# Nanobody edits against a Methylobacterium transcriptional regulator

The target was a transcriptional regulator from Methylobacterium, possibly a single domain of it.

Target sequence: MEKELIRAGRALLGWSQEDLAQHSGVSRQIIARFENGSRQPHSANLQQLVSALRAAGVTEVRRKDGSAGVIASAEALQAARNAGGGSA

Starting nanobody (VHH), numbered sequentially along the chain: QVQLQESGGGLVQAGGSLRLSCAKSGRTSSTYAMGWFRQAPGKEREFVAAIFWSSGSTNYADSVKGRFTILRDKGMNTAYLQMNSLEPEDTAVYYCAALGYRSGGRRAQTFWGQGTQVTVSS

Backbone model:
């Protein structure tokens, strides 16, 4: 999963980089470097980030032509709205 | 604020079944989902299954779909993971997780159990 999709996924949940860090166990500094830099993350960090997003109801979607995105379940979107925490 | 007590781990032969339980206590009203993660030796913790507390809607890692079922009992504040057709690759420490909000409802937080060992022998 690409850095753009990780960023999009946490945005769908209303998560800050710190929220993603707390859910994934990957440090906020690593997340910031990954999202804002050109450096690819180590596979172990990527697996932790993807696992956190999946547990919260965000999954990757890929099409045959190579286009990709993320989907948040209706429940994930509702939880994000109820929390009011997405603006951070 | 939320305490999690896991049970049900153990040793089982390949093809066998186990059922994990996780009871939550404390300030549980802010929990919107519960689930399991697992960590095998030398690997990072990975998502297994989750259930949204109100709706009962579930999601699963691809590697466990069709074999594992997550359930909840709202009255008992307990989630269950039924693991069928176990394979040696399922060997790991399984951690219960509760997805919720910190006191005051402003920020998401995951609460973790202590972990329970599942060992699948060939």
């Amino acid at each position: 999963m690409e850095k753009e999709l990780i960023r999009a996924g946490r945005a769908l949940l209303g998560w800050s980089q710190e929220d993603l860090a707390q859910h994934s166990g990957v440090s906020r500094q690593i997340i910031a470097r990954f999202e804002n830099g050109s450096r690819q993350p180590h596979s172990a960090n990527l697996q932790q980030l993807v696992s956190a997003l999946r547990a919260a109801g965000v999954t990757e979607v890929r099409r045959k032509d190579g286009s990709a995105g993320v989907i948040a379940s209706a429940e994930a979107l509702q939880a994000a709205r109820n929390a009011g925490g997405g603006s951070a | 604020q939320v305490q999690l007590q896991e049970s049900g781990g153990g040793l089982v032969q390949a093809g066998g079944s186990l059922r994990l339980s996780c009871a939550k206590s404390g300030r549980t009203s802010s929990t919107y989902a519960m689930g399991w993660f697992r960590q095998a030796p030398g690997k990072e913790r990975e998502f297994v299954a989750a259930i949204f507390w109100s709706s009962g809607s579930t999601n699963y890692a691809d590697s466990v779909k069709g074999r594992f079922t997550i359930l909840r009992d709202k009255g008992m504040n307990t989630a269950y993971l039924q693991m069928n057709s176990l394979e040696p690759e399922d060997t790991a420490v399984y951690y219960c997780a509760a997805l919720g909000y910190r006191s005051g409802g402003r920020r998401a937080q995951t609460f973790w159990g202590q972990g329970t060992q599942v060992t699948v022998s060939s």

All structures and binding effects described here were predicted by computation, not measured.

## CDR3 and CDR1 against the target's alanines

The first candidate carried Leu99Thr in the binder's CDR3, where leucine rested against the target's Ala56. The edit was expected to reduce affinity sharply relative to the starting nanobody, which stayed the parent sequence, the best design so far and the basis for the next edit. No reliable complex emerged. Threonine is shorter and more polar, and probably could not cover the alanine as leucine had.

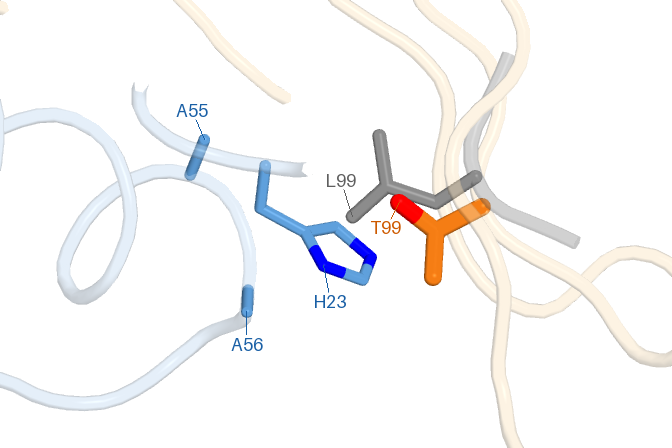
Leu99Thr is shown with the target's His23, Ala55 and Ala56, with the old side chain in gray, the new one in orange and target residues in blue. The close-ups each come from a single predicted structure, whose polar contacts are dashed; the text follows the consensus of the predictions, so the two can differ.

Tyr32Val replaced a CDR1 ring that lay against the target's Ala79. This was predicted to be very harmful, and the binder could not be placed with confidence. A short, branched valine may have lacked the reach to meet that helix.

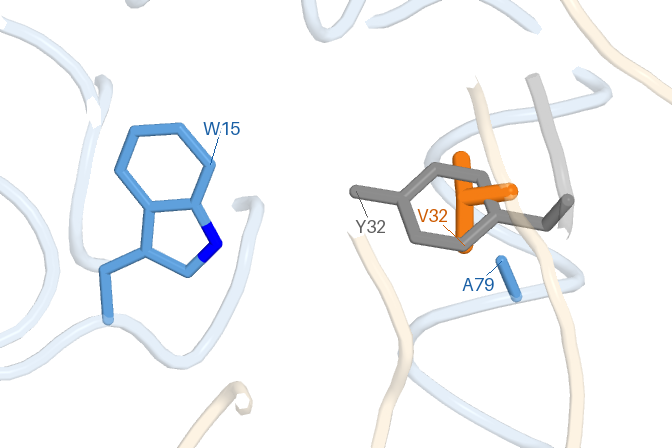
Tyr32Val is shown with the target's Trp15 and Ala79.

## The edge of CDR2 and the neighboring CDR1

In CDR2, Asn59His changed a residue that only grazed the target's Arg54 and Ala55. The edit was expected to enhance affinity, and this candidate became the parent sequence. Histidine hydrogen-bonded to the backbone of both residues and leaned on the target's Gly57, although the binder's Asp62 lost its salt bridge to Arg54. Helix ends expose backbone carbonyls, which the histidine ring was probably better placed to reach.

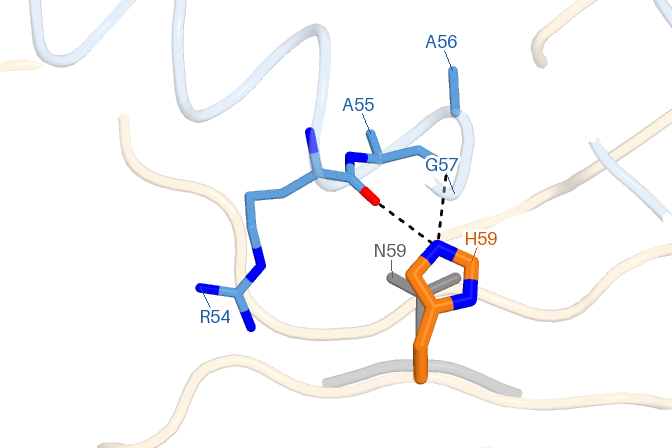
Asn59His is shown with the target's Arg54, Ala55, Ala56 and Gly57.

Tyr32Leu put a larger aliphatic side chain than valine in place of the CDR1 tyrosine that touched the target's Ala79. It was expected to hurt badly and gave no dependable binding geometry. Hydrophobic bulk alone apparently did not stand in for tyrosine.

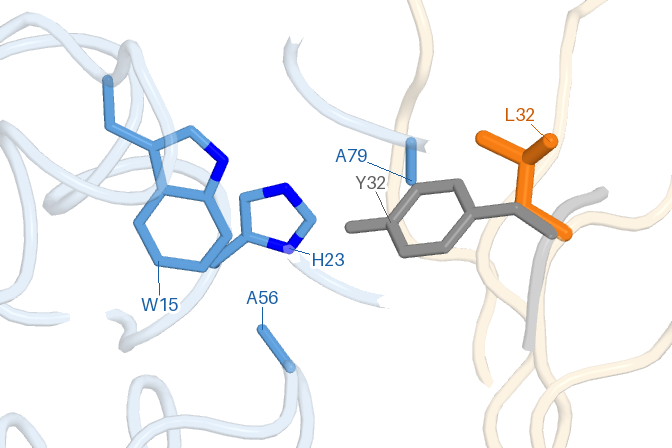
Tyr32Leu, laid onto the earlier design's pose, is shown with the target's Trp15, His23, Ala56 and Ala79.

Tyr32Phe kept the ring beside the target's Ala79 and removed only the hydroxyl. A large drop in affinity was predicted, again with an uncertain complex. Valine, leucine and phenylalanine all lack that hydroxyl, which suggested a polar role for it, though the contact with Ala79 did not explain one.

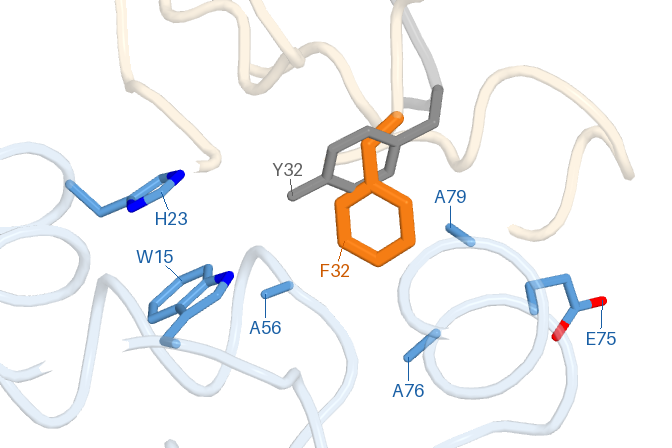
Tyr32Phe is shown with the target's Trp15, His23, Ala56, Glu75, Ala76 and Ala79.

## Beside the target's His23 and Glu75

The CDR3 edit Gln109Tyr replaced a glutamine that just brushed the target's His23. Predicted to be helpful, it joined His59 in the parent sequence. The new residue made a backbone hydrogen bond with His23. Since that bond did not require a tyrosine side chain, the ring may have acted indirectly by settling the loop against the target's helix.

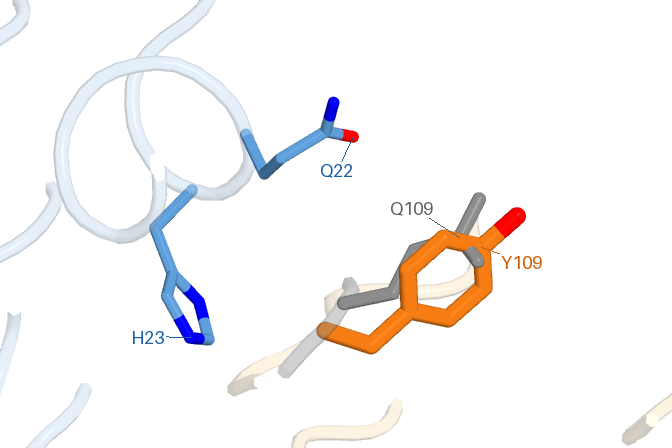
Gln109Tyr is shown with the target's Gln22 and His23.

Phe52Ile altered the CDR2 ring that lay across the target's Glu75 and Ala76. Affinity was expected to fall steeply, and the model settled on no trustworthy arrangement. Isoleucine is hydrophobic too, but it branches near the backbone and probably could not reproduce the broad, flat contact.

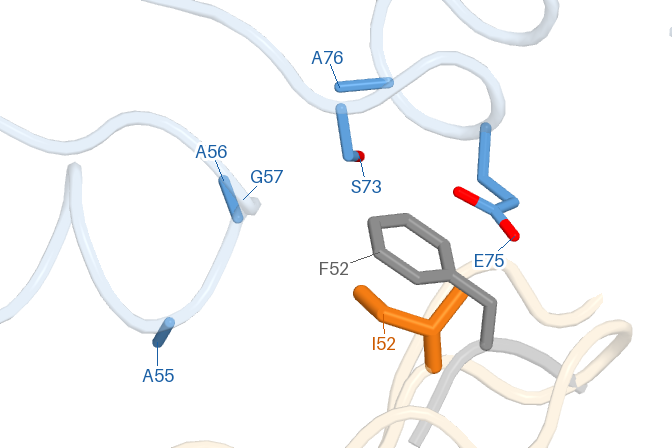
Phe52Ile is shown with the target's Ala55, Ala56, Gly57, Ser73, Glu75 and Ala76.

Phe52Leu offered a differently branched side chain at the same contact with the target's Glu75 and Ala76. This too was predicted to be very harmful, leaving the binder's placement unresolved. The two results pointed to the size or flatness of the ring as the likely requirement.

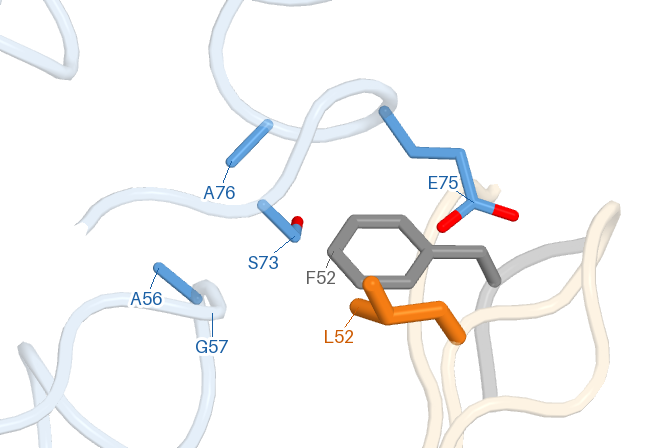
Phe52Leu is shown with the target's Ala56, Gly57, Ser73, Glu75 and Ala76.

## Along CDR3

Tyr101Asn exchanged a ring touching the target's Ala83 for a small amide. The edit was predicted to be harmless but no improvement, so it was not kept. Asparagine made no lasting contact. The binder's Tyr32 and Phe52 gained contact with the target's Ala56, with Tyr32 also hydrogen-bonding to its backbone. Meanwhile, Phe52 left the target's Ala76, and the binder's Ala108 and Tyr109 lost their interactions with the target's His23. These shifts may have balanced out, and the Ala83 contact seemed dispensable.

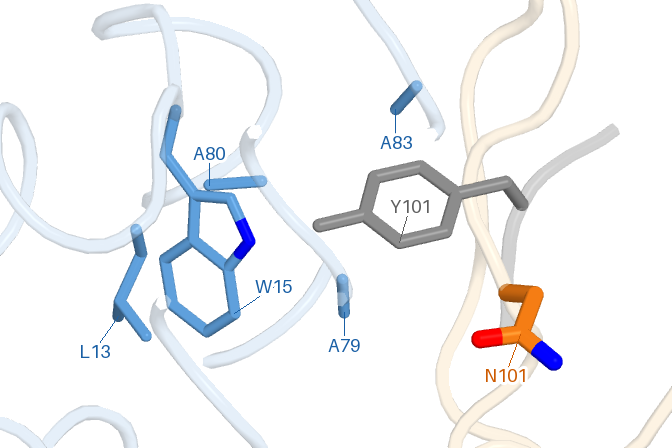
Tyr101Asn is shown with the target's Leu13, Trp15, Ala79, Ala80 and Ala83.

Leu99Phe enlarged a residue that now sat among the target's His23, Ala55 and Ala56. It was expected to hurt severely, and no credible complex was found. With both a smaller polar residue and a larger aromatic one disfavored, the site probably needed a close hydrophobic fit.

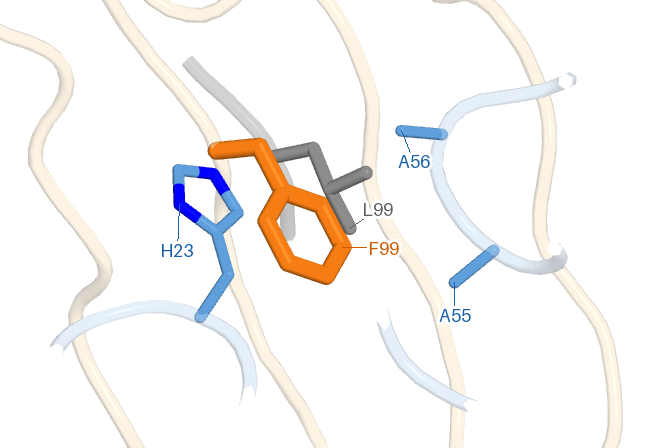
Leu99Phe is shown with the target's His23, Ala55 and Ala56.

Ala108Ile changed an alanine that touched the target's Trp15, Asp19 and His23 and made a backbone hydrogen bond with Asp19. An increase in affinity was expected, and the edit was carried into the parent sequence. Isoleucine concentrated its contacts on His23, lying against it and forming a backbone hydrogen bond with it. The larger nonpolar side chain probably covered the histidine better.

The rest of the interface shifted as well. The binder's Tyr32 met the target's Ala56 and hydrogen-bonded to its backbone, offering a plausible role for the hydroxyl, and framework Glu44 gained a backbone hydrogen bond with the target's Gln47. The binder's Phe52, His59 and Leu99 lost contact with the target's Ala76, Gly57 and Ala55, respectively.

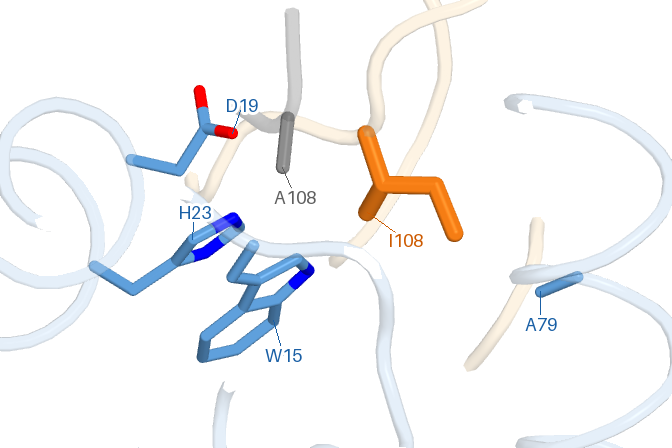
Ala108Ile is shown with the target's Trp15, Asp19, His23 and Ala79.

## CDR2 and CDR3 near the target's acidic residues

Phe52Ala removed the CDR2 ring, which by then spanned the target's Ala56, Gly57, Ser73 and Glu75. The prediction was a major loss of affinity, without a reliable bound structure. A methyl group presumably left that surface uncovered, in keeping with the isoleucine and leucine results.

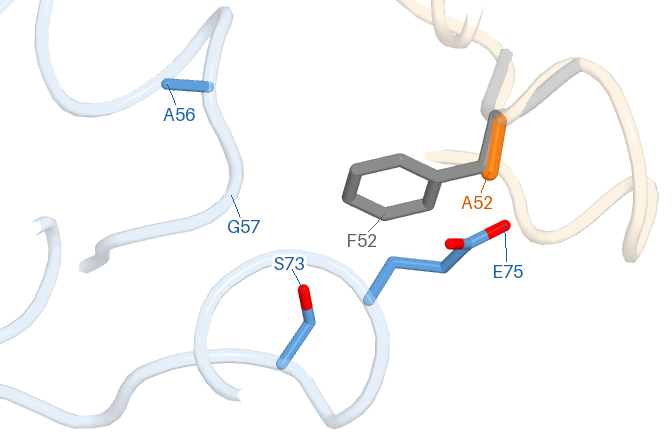
Phe52Ala, laid onto the earlier design's pose, is shown with the target's Ala56, Gly57, Ser73 and Glu75.

In CDR3, Arg107Tyr replaced the arginine that formed a salt bridge with the target's Asp19. This candidate was expected to reduce affinity greatly, and its docking was uncertain. A neutral ring cannot make a salt bridge, so the lost charge was a likely cause.

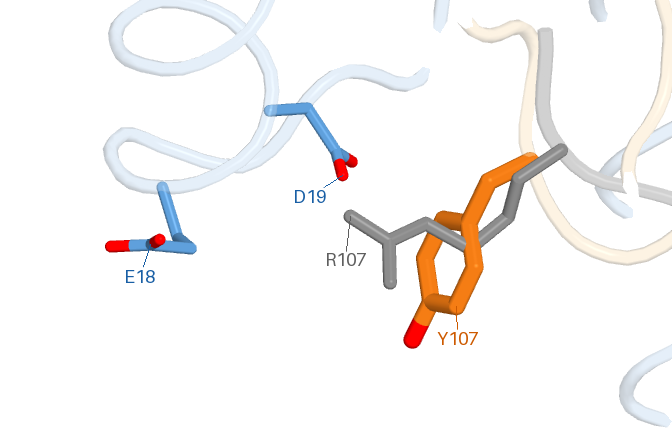
Arg107Tyr is shown with the target's Glu18 and Asp19.

Tyr109Gln restored the original CDR3 glutamine where tyrosine now rested on the target's Gln22. The reversal was predicted to be strongly harmful. Glutamine still touched Gln22, but the binder's Glu44 and Tyr60 lost their backbone hydrogen bonds with the target's Gln47 and Arg54. The local contact did not explain the result, and tyrosine may instead have helped orient the whole binder.

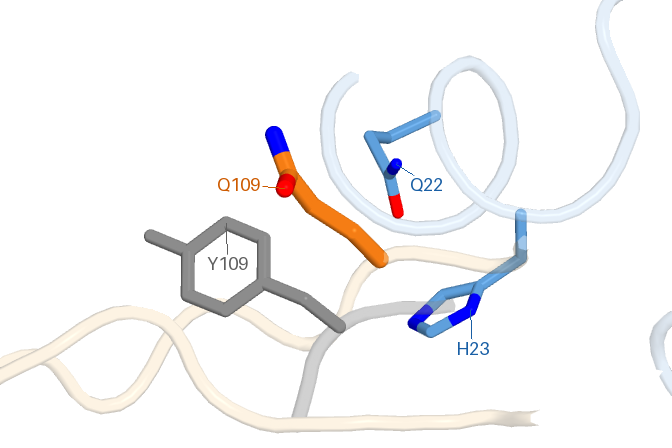
Tyr109Gln is shown with the target's Gln22 and His23.

Ser55Asp introduced a negative charge into CDR2, at a serine that had hydrogen-bonded to the target's Glu75 at the start and now only skimmed it. The edit was expected to hurt a great deal, and no convincing complex formed in the model. Repulsion between neighboring carboxylates was a plausible reason.

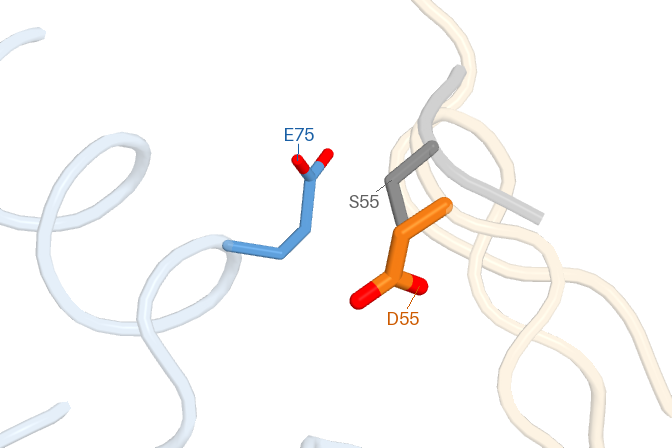
Ser55Asp is shown with the target's Glu75.

Next door, Ser54Pro changed a binder serine with no persistent target contact. Affinity was expected to stay about the same, and the parent sequence was retained. Proline also stayed clear of the target, while the binder's Arg106 lost a hydrogen bond to the backbone of the target's Ala83. The loop apparently tolerated a rigid residue here.

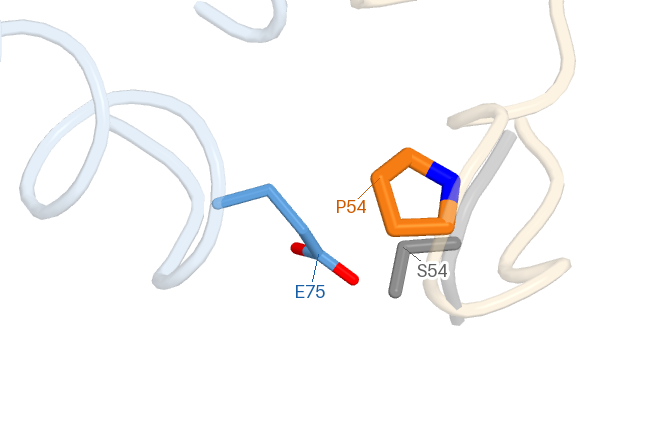
Ser54Pro is shown with the target's Glu75.

Arg107Lys swapped one basic side chain for another at the salt bridge with the target's Asp19. It was predicted to be harmless, with no clear gain, and was not adopted. Lysine kept the salt bridge and lay against Asp19, while the binder's Arg106 traded its hydrogen bond to the target's Ala83 for contact with Asn82. Positive charge seemed to matter more than arginine's particular shape.

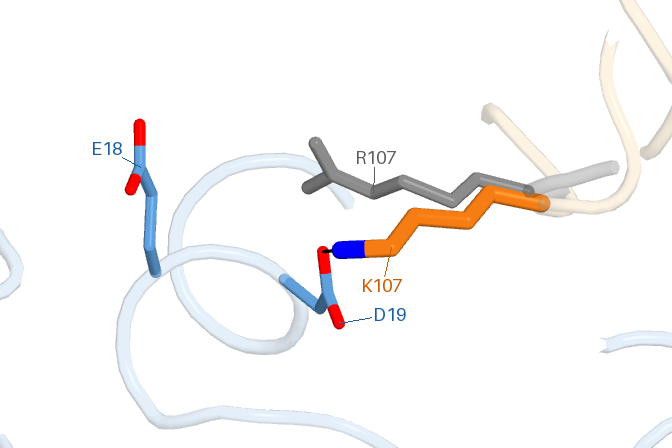
Arg107Lys is shown with the target's Glu18 and Asp19.

Arg107Pro put a small, rigid residue in place of the same partner of the target's Asp19. A large reduction in affinity was expected. Proline held no consistent contact, and the binder's Glu44, Arg106 and Thr110 lost hydrogen bonds with the target's Gln47, Ala83 and Gln22, respectively. A new contact between the binder's Tyr101 and the target's Ala79 did not compensate. Loss of charge fitted all the results at this position, and proline may also have distorted CDR3.

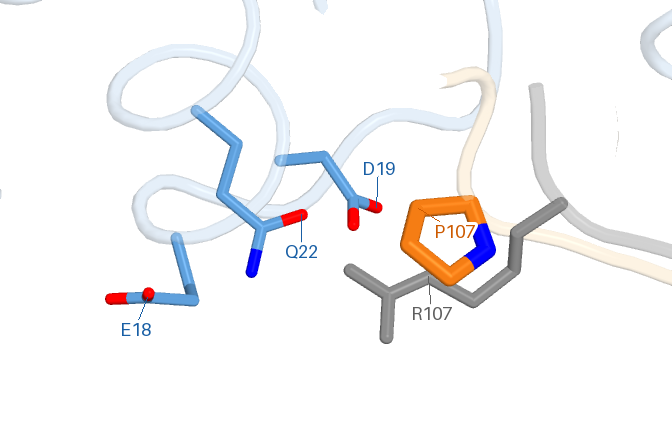
Arg107Pro is shown with the target's Glu18, Asp19 and Gln22.

## CDR1 beside the target's Ala55

Ala33Met lengthened a CDR1 residue that made only glancing contact with the target's Ala55. This was predicted to be highly harmful, and the binder had no well-defined position. There may have been too little room for methionine between the nanobody and the end of the helix.

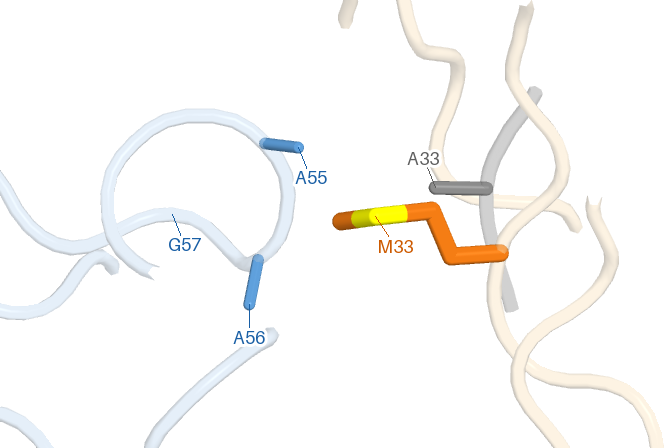
Ala33Met is shown with the target's Ala55, Ala56 and Gly57.

## The complete interface

The best design was Asn59His + Gln109Tyr + Ala108Ile. It was expected to enhance affinity greatly over the starting nanobody, and its interface was modelled with confidence.

Final sequence: QVQLQESGGGLVQAGGSLRLSCAKSGRTSSTYAMGWFRQAPGKEREFVAAIFWSSGSTHYADSVKGRFTILRDKGMNTAYLQMNSLEPEDTAVYYCAALGYRSGGRRIYTFWGQGTQVTVSS

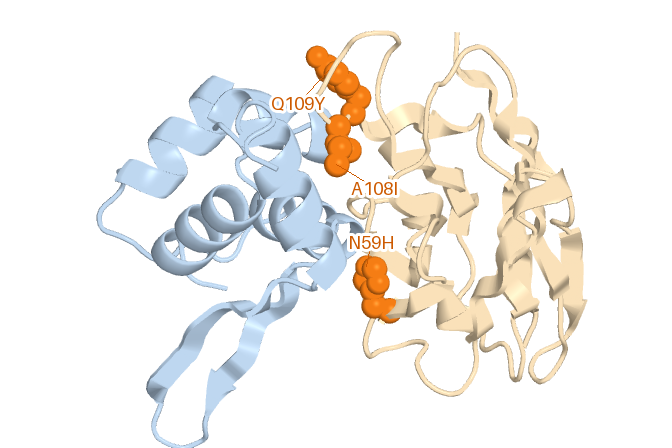
The whole final complex is shown with the target in pale blue, the binder in pale orange and the side chains that differ from the start as orange spheres.

The predictions favored a close fit around the target's Ala55, Ala56 and Gly57. On the binder, that meant leucine at 99, phenylalanine at 52 extending toward the target's Ser73 and Glu75, and a small residue at 33. Exposed target backbone suited hydrogen-bond donors: the binder's His59 reached Arg54, and Tyr32 reached Ala56 and Ala76. Framework Phe37 and Phe47 covered the target's helix around Ser51 and Ala55, with Glu44, Glu46 and Tyr60 alongside, though none of these was edited.

At the target's Asp19 to His23 helix, the predictions favored arginine or lysine at binder position 107, isoleucine at 108 against His23 and tyrosine at 109 against Gln22. The unedited Thr110 hydrogen-bonded to both Gln22 and His23. Binder positions 54 and 101 each tolerated the one substitution tried.

The changes to avoid, by these predictions, were losing the hydroxyl at 32, the ring at 52 or 109, or the positive charge at 107. Threonine or phenylalanine at 99, added bulk at 33 and an acidic residue at 55 beside the target's Glu75 were also disfavored.